# Reading a nanobody interface on an anti-anti-sigma factor

An aspartate in a loop of the target meets two positively charged side chains of the starting binder at once. Beside it, a strand and a helix make up the rest of the site. The target is an anti-anti-sigma regulatory factor (antagonist of anti-sigma factor) from Burkholderiaceae, and the binder is a nanobody of 116 residues. Every structure and outcome here is a prediction from a structural model, plausible but unverified by experiment.

The target sequence is: MTTAITVPIDIPMTIYHAAELKDVLLASIEEATHVRFDLSAVSEIDCAGAQLLFAARRSADERRHACEFVAASEGLRATLTLLGLGGMLAGGDSSAAVVPELERATS

The starting nanobody is: QLQLVESGGGLVQAGGSMRLSCAASGTTFILYMGWHRQAPGKQRELVAKIILRVPRYDDSVKGRFTISRDNTKNTVYLQMNSLKVEDTAVYYCAADIGTEDSPPYWGQGTQVTVSS

Backbone model:
């Protein structure tokens, strides 16, 4: 069990790449007690991608691991904030209530 | 600190198979290992990588190449089948230990030549 890793995400966070993204997120959370997902290379996100980030945070919580999403571009941050998921980018907020608002707040 | 030793390159006929190996020295955690290649006059490009247990392939090699990893030996393998002349390149092993400040580590490269 590794204590902390930083995992660069270089996969678009969209429906087209959801399976690969999910696998990387879950494997990372299983590997380390603290995972920093570096989003600096991510330029695209859709609703499927956003749901995977929430699911990754929930999976980490179930394992009593931590994950954070860092280095998101201004555009990516704005999109997640509009979906009610901006707290996930602060690296520790895992409020389940945010997910129900995603479906009502989509734009 | 981390040294990568490639083996398995050489000359092979088109349609043939070849297996590359890359062993990493040390006992440190390795986030990913992978293979890049560089043909003469071209930029180095990703062939395949495996992040933890998750493989990813360039489209040009999907279905022909298989990457695998043995974590007990810190070794990554690239099984190359149905080789084409355009697969001719120097193949480089790469590894990343998963820290923000560490650049990827690279091997010395091994030549793969596919004859027509």
């Amino acid at each position: 069990m590794t204590t902390a890793i930083t995992v660069p995400i270089d996969i678009p966070m969209t429906i087209y790449h959801a399976a690969e993204l999910k696998d990387v997120l879950l494997a990372s959370i299983e590997e380390a007690t603290h995972v920093r997902f570096d989003l600096s290379a991510v330029s695209e996100i859709d609703c499927a991608g956003a749901q995977l980030l929430f699911a990754a945070r929930r999976s980490a919580d179930e394992r009593r691991h931590a994950c954070e999403f860092v280095a998101a571009s201004e555009g990516l941050r704005a999109t997640l904030t509009l979906l009610g998921l901006g707290g996930m980018l602060a690296g520790g907020d895992s409020s389940a209530a945010v997910v129900p608002e995603l479906e009502r707040a989509t734009s | 600190q981390l040294q990568l030793v490639e083996s398995g390159g050489g000359l092979v006929q088109a349609g043939g198979s070849m297996r590359l190996s890359c062993a990493a020295s040390g006992t440190t955690f390795i986030l990913y290992m992978g293979w890049h290649r560089q043909a003469p006059g071209k930029q180095r490009e990703l062939v395949a990588k495996i992040i933890l247990r998750v493989p990813r392939y360039d489209d040009s090699v999907k279905g022909r190449f298989t990457i695998s990893r043995d974590n007990t030996k810190n070794t990554v393998y690239l099984q190359m089948n149905s080789l084409k002349v355009e697969d001719t390149a120097v193949y480089y092993c790469a590894a990343d230990i998963g820290t923000e400040d560490s650049p990827p580590y690279w091997g010395q490269g091994t030549q793969v030549t596919v004859s027509s």

Numbering runs sequentially along each chain, with no antibody scheme. In the binder's CDR1 loop, Phe29 rests against the target's Thr2, Ile5 and Glu31, and Leu31 against its Val7. In CDR2, Lys49 and Arg56 form salt bridges with that target aspartate, Asp10, while Leu52, Arg53 and Val54 lie along the target's helix. In CDR3, Gly98 makes a backbone hydrogen bond with target Thr6. This is our first working design, and each mutant is compared with the working design of the moment.

## L31M and R53L

Do L31M and R53L together reduce binding to the target? Yes, predicted binding falls sharply. Beforehand, binder Leu31 touches target Val7, and binder Arg53 lies against target Ala27 while pairing with Glu30. The mutant has no reliable placement on the target. It trades a branched side chain for a more flexible one and also gives up a charge, so we cannot blame either substitution alone.

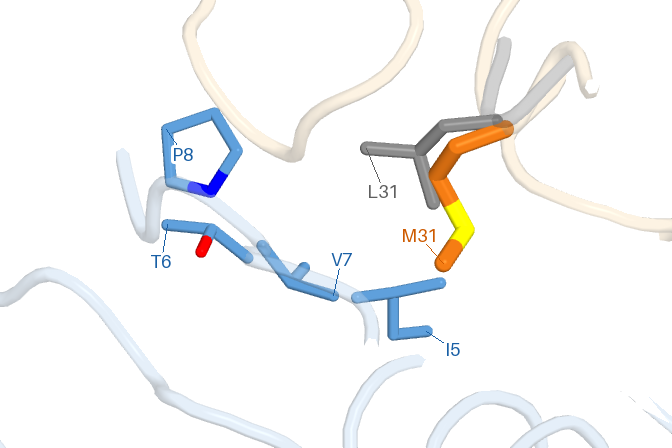
L31M laid onto the earlier design's pose, with the old side chain gray, the new one orange, and target Ile5, Thr6, Val7 and Pro8 blue. Throughout, dashed lines are the polar contacts of just the one model drawn; some don't hold up in repeat predictions, and the text doesn't count them.

## Y32I

Does Y32I hurt the nanobody's binding? No, it is predicted to help. Binder Tyr32 has no consistent partner on the target, whereas isoleucine settles against target Pro8. Elsewhere, binder Arg56 gains a contact with target Glu20. A compact aliphatic side chain probably suits the nonpolar proline ring better here than a long phenolic one does. Y32I enters the working design.

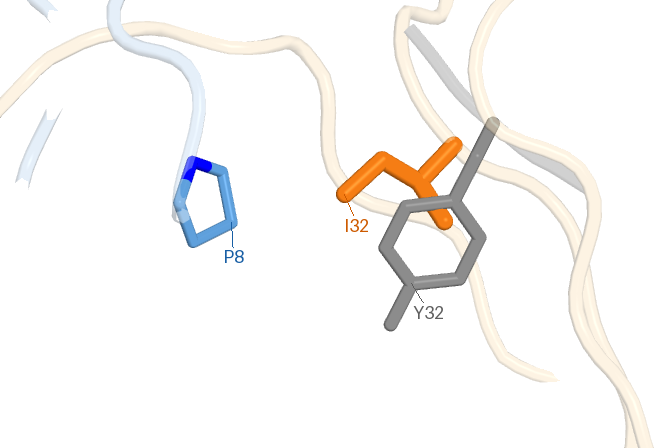
Y32I beside target Pro8.

## L31F

Should we consider L31F a downgrade from the working design? Yes, a large predicted downgrade. Leucine at binder position 31 meets target Val7, but with phenylalanine the complex cannot be modelled with confidence. Both residues are hydrophobic, so greasiness alone seems insufficient, and a broad, rigid ring may fit poorly against the strand. Leu31 stays.

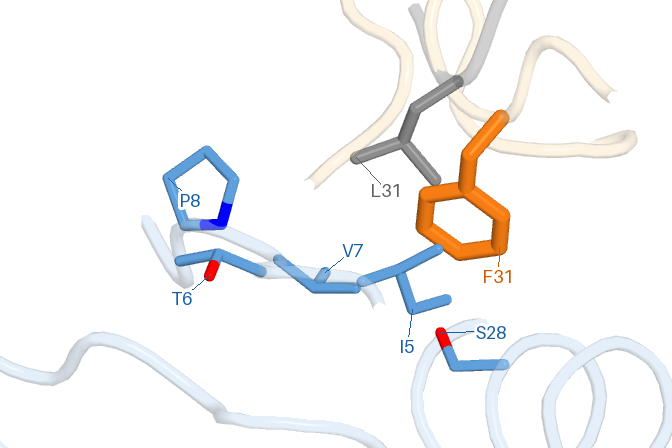
L31F with target Ile5, Thr6, Val7, Pro8 and Ser28.

## F29T

Does the nanobody bind better with F29T? No, it is expected to bind far worse. In the working design, binder Phe29 lies against target Ile5 and Glu31, and with threonine no dependable bound arrangement emerges. The ring spans the strand and the helix, a reach that a small, polar side chain presumably lacks. We keep Phe29.

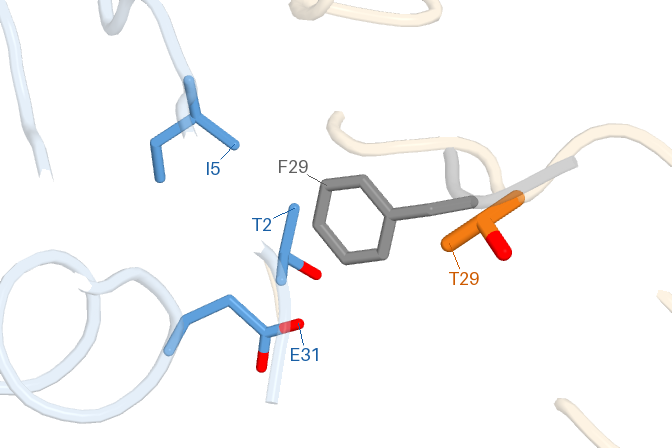
F29T near target Thr2, Ile5 and Glu31.

## L52Y

Frankly, is L52Y bad news for binding? Yes, modelled binding suffers badly. Binder Leu52 sits on the target's helix at Ala27, Ser28 and Glu31, while the tyrosine mutant finds no convincing position. Small residues such as alanine and serine let a partner come close to a helix, which may leave little room for an aromatic ring. Leu52 remains.

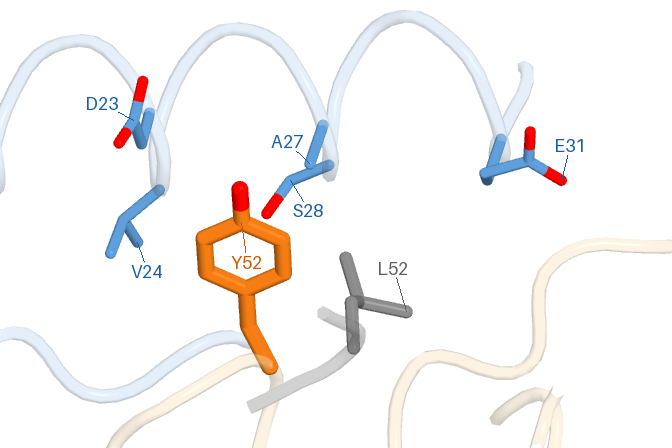
L52Y with target Asp23, Val24, Ala27, Ser28 and Glu31.

## F29P

Does F29P reduce binding to the target? Yes, the computed reduction is large. Where binder Phe29 reaches target Ile5 and Glu31, proline holds no lasting contact, and binder Arg56 also loses touch with target Glu20. Proline is short and restricts the backbone, so it may reshape CDR1 as well as removing the aromatic surface. The working design is unchanged.

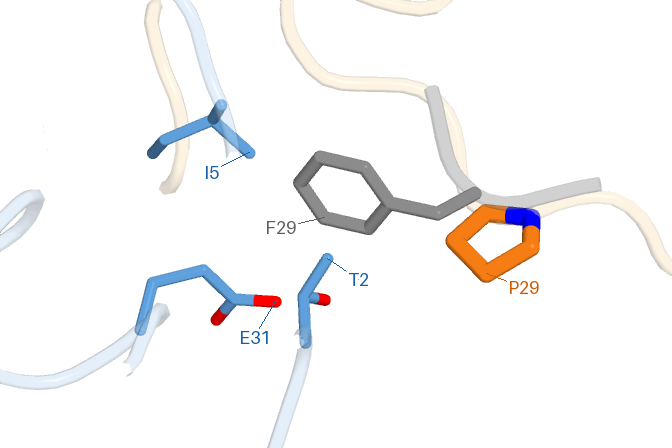
F29P alongside target Thr2, Ile5 and Glu31.

## L31E and R53T

Do L31E and R53T hurt binding? Yes, they are predicted to hurt it severely. The working design has Leu31 on target Val7 and Arg53 on target Ala27 and Glu30, but the mutant's placement is too uncertain to show new contacts. A carboxylate beside valine could be costly, since it would shed water without gaining a partner. With two substitutions at once, that remains a guess, and neither is kept.

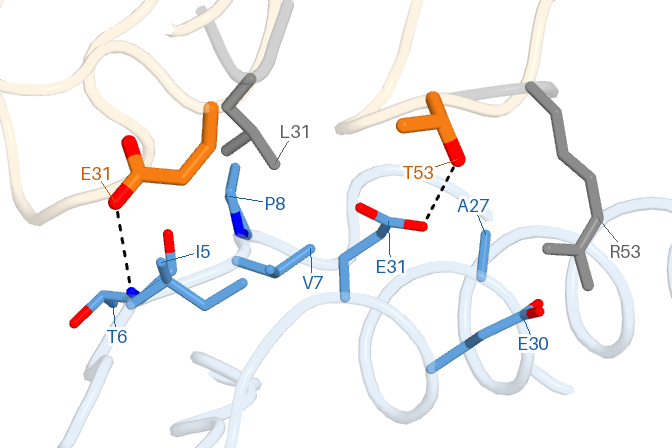
L31E and R53T with the target's strand from Ile5 to Pro8 and its Ala27, Glu30 and Glu31.

## T99E

Should the T99E mutant count as a downgrade? No, it is a predicted upgrade. Threonine at binder position 99 only grazes target Thr6, and glutamate does the same, so the contacts do not explain the gain. T99E joins Y32I in the working design.

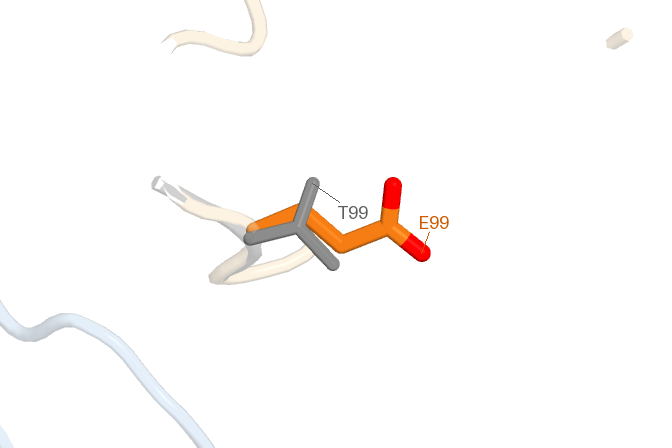
T99E, with no target residue near enough to be drawn.

## D96T and G98S

Is the target bound better with D96T and G98S? No, far worse in the prediction. Binder Asp96 brushes target Pro8, and binder Gly98 bonds backbone to backbone with target Thr6. After the two substitutions, no trustworthy complex appears. Glycine allows close approaches and backbone angles that serine may not, although losing the aspartate could also disturb the loop. Both substitutions are set aside.

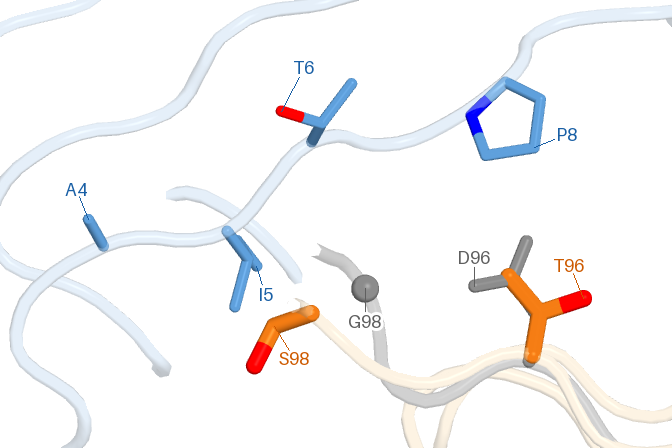
G98S and D96T laid onto the earlier design's pose, with target Ala4, Ile5, Thr6 and Pro8.

## I51L

In plain terms, is I51L bad news for binding? Yes, predicted binding drops steeply in this mutant. Binder Ile51 makes only glancing contact with target Val7, Pro8 and Val24, yet the leucine version cannot be placed reliably. The two side chains differ only in where they branch, and those faint contacts do not account for so large an effect. The working design stands.

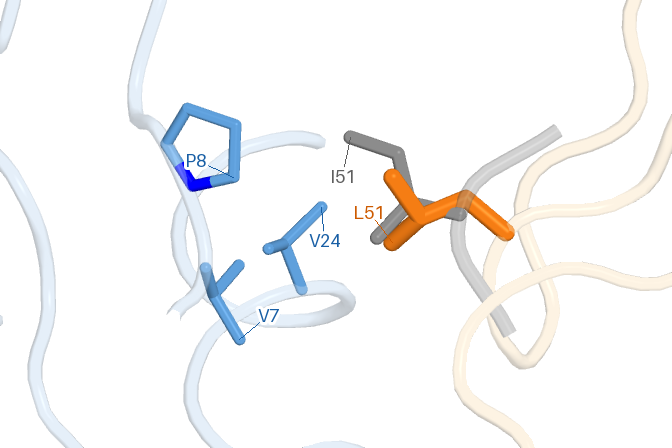
I51L among target Val7, Pro8 and Val24.

## E99K

Does E99K reduce binding to the target? No, computed binding holds. Binder Glu99 skims target Thr6, and lysine has no regular target contact. Since reversing the charge changes so little, the earlier gain at this position probably does not depend on a negative charge. Glu99 is retained.

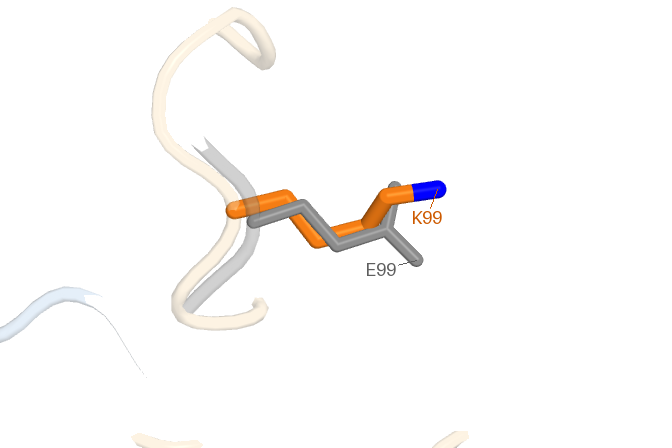
E99K, with no target residue close enough to appear.

## F29Y

Does F29Y hurt the nanobody's binding? Yes, the predicted harm is large. Binder Phe29 fits against target Ile5 and Glu31, and adding a single hydroxyl leaves the bound arrangement in doubt. That group may lack room or a hydrogen-bonding partner. Taken with threonine and proline, tyrosine suggests that this spot favors both the size and the nonpolar tip of phenylalanine, which stays.

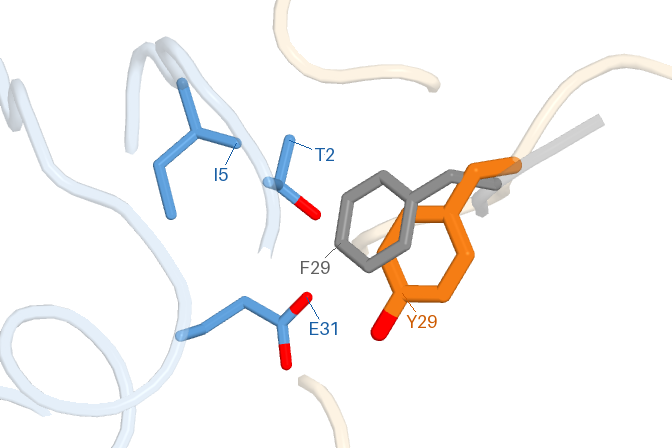
F29Y laid onto the earlier design's pose, near target Thr2, Ile5 and Glu31.

## R53Q

Would we call R53Q a step down from the working design? No, it is predicted to be essentially a sideways move. Binder Arg53 leans on target Ala27 and forms a salt bridge with Glu30, and glutamine maintains neither contact. The bridge therefore seems to contribute little, as often happens when water can satisfy both charges. With nothing gained, R53Q is not carried forward.

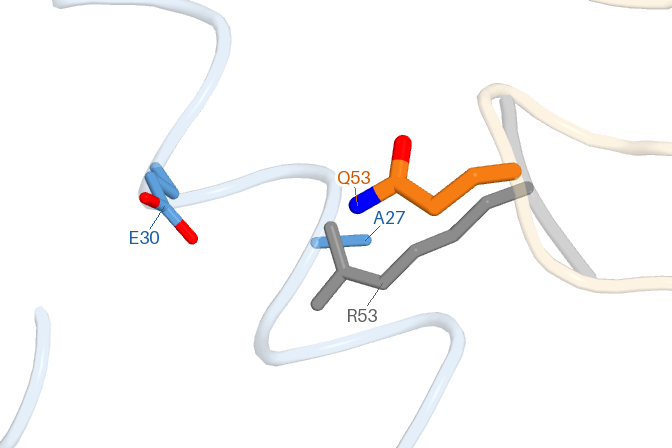
R53Q beside target Ala27 and Glu30.

## L52H and D96I

Does the nanobody bind better with L52H and D96I? No, modelled binding is much worse. Binder Leu52 covers target Ala27, Ser28 and Glu31, and binder Asp96 just reaches target Pro8, whereas the mutant has no well-defined position. Histidine, like tyrosine, brings a ring with polar atoms to the helix and may fit badly, but D96I could also be responsible. We keep neither.

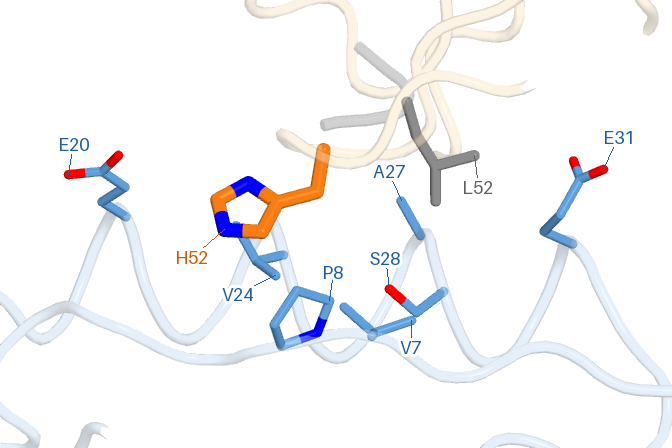
L52H with target Val7, Pro8, Glu20, Val24, Ala27, Ser28 and Glu31.

## G98L and E100Q

Honestly, are G98L and E100Q bad news? Yes, binding is expected to suffer greatly. In the working design, Gly98 hydrogen-bonds to the backbone of target Thr6, and binder Glu100 forms a salt bridge with target Arg36. The mutant yields no credible complex. Leucine may crowd the backbone pairing, and glutamine removes the charge facing the arginine, but we cannot separate the two effects. Both substitutions are dropped.

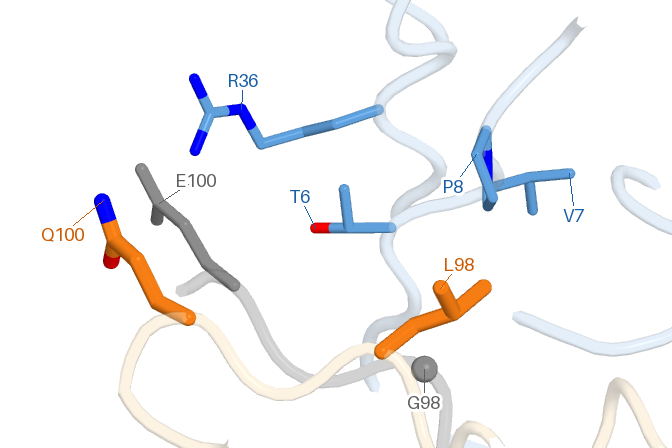
G98L and E100Q laid onto the earlier design's pose, with target Thr6, Val7, Pro8 and Arg36.

## V54T

Does V54T reduce binding to the target? No, predicted binding stays about level. Binder Val54 touches target Asp23 and Val24, while threonine touches Glu20 and Val24. Threonine has nearly the shape of valine, and its hydroxyl is probably tolerable among these acidic neighbors. The working design keeps Val54.

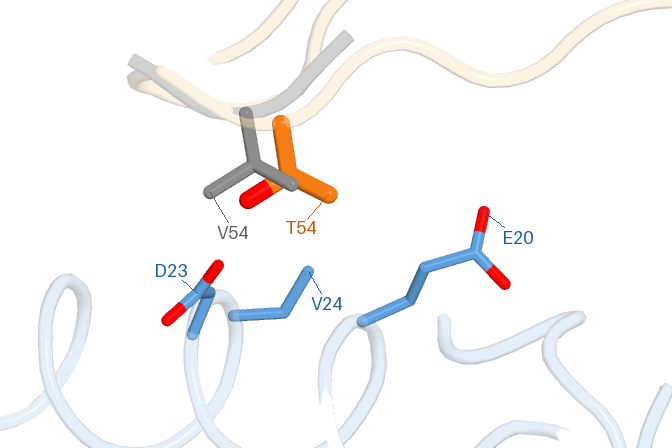
V54T next to target Glu20, Asp23 and Val24.

## I51L and R53D

Do I51L and R53D together hurt binding? No, the pair is predicted to help. Where binder Ile51 only brushes target Val7, Pro8 and Val24, leucine now rests against Val24. Binder Asp53 gives up arginine's salt bridge with target Glu30 and scarcely reaches Ala27, and binder Leu52 loses its contact with target Ser28.

Recall that I51L alone fares far worse in this same background, so its effect depends on position 53. Perhaps releasing the arginine lets CDR2 shift and seat the leucine. R53D is never tested alone, so the gain belongs to the pair, and both are carried forward.

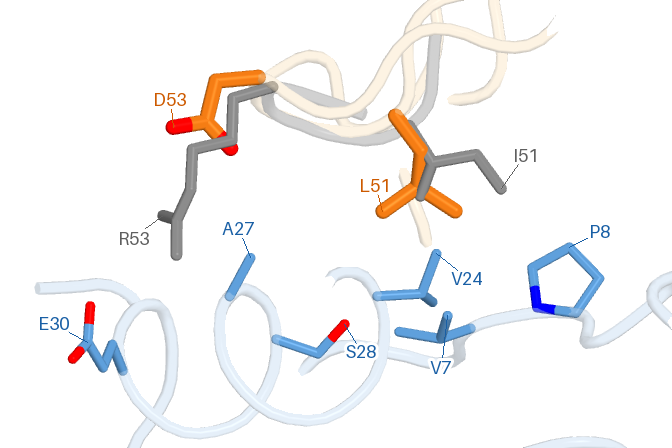
I51L and R53D with target Val7, Pro8, Val24, Ala27, Ser28 and Glu30.

## Y32I, I51L, R53D and T99E together

The best design of the series carries these four substitutions. It is predicted to bind far better than the start, and its interface is modelled with confidence.

Its sequence is: QLQLVESGGGLVQAGGSMRLSCAASGTTFILIMGWHRQAPGKQRELVAKILLDVPRYDDSVKGRFTISRDNTKNTVYLQMNSLKVEDTAVYYCAADIGEEDSPPYWGQGTQVTVSS

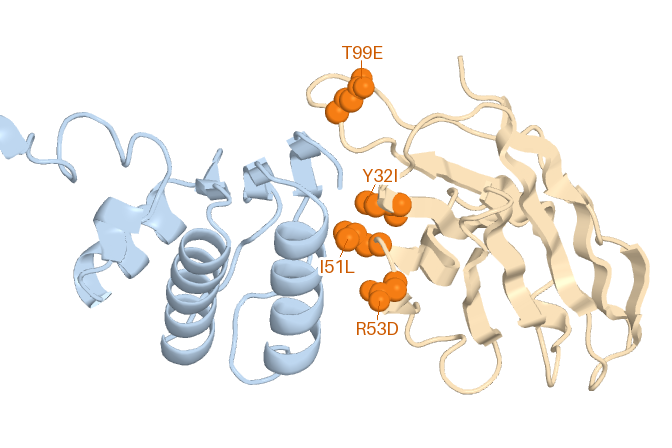
The whole final complex, with the target pale blue, the binder pale orange, and the side chains that differ from the start as orange spheres.

So what does this target want from a binder? Along its strand and helix, the predictions favor nonpolar side chains of closely matched shape. In CDR1, that means Phe29 against target Ile5 and Glu31, Leu31 against target Val7, and Ile32 against target Pro8. In CDR2, it means Leu52 against target Ala27 and Glu31, and a small branched residue, valine or threonine, at position 54. Binder Leu51 on target Val24 is favored in the company of Asp53.

Around these contacts, the favored design holds target Asp10 with Lys49 and Arg56. That arginine also hydrogen-bonds to the aspartate's backbone and pairs with target Glu20. In CDR3, Gly98 meets the backbone of target Thr6, and Glu100 pairs with target Arg36. No mutant tests any of these polar contacts in isolation. Binder position 99 accepts either charge, and a salt bridge to target Glu30 appears dispensable.

The predictions argue against threonine, proline or tyrosine at binder position 29, against the aromatic rings tried at 31 and 52, and against Leu51 while Arg53 remains. They also suggest caution with methionine or glutamate at 31 and with replacing Asp96, Gly98 or Glu100, though that evidence comes only from paired substitutions.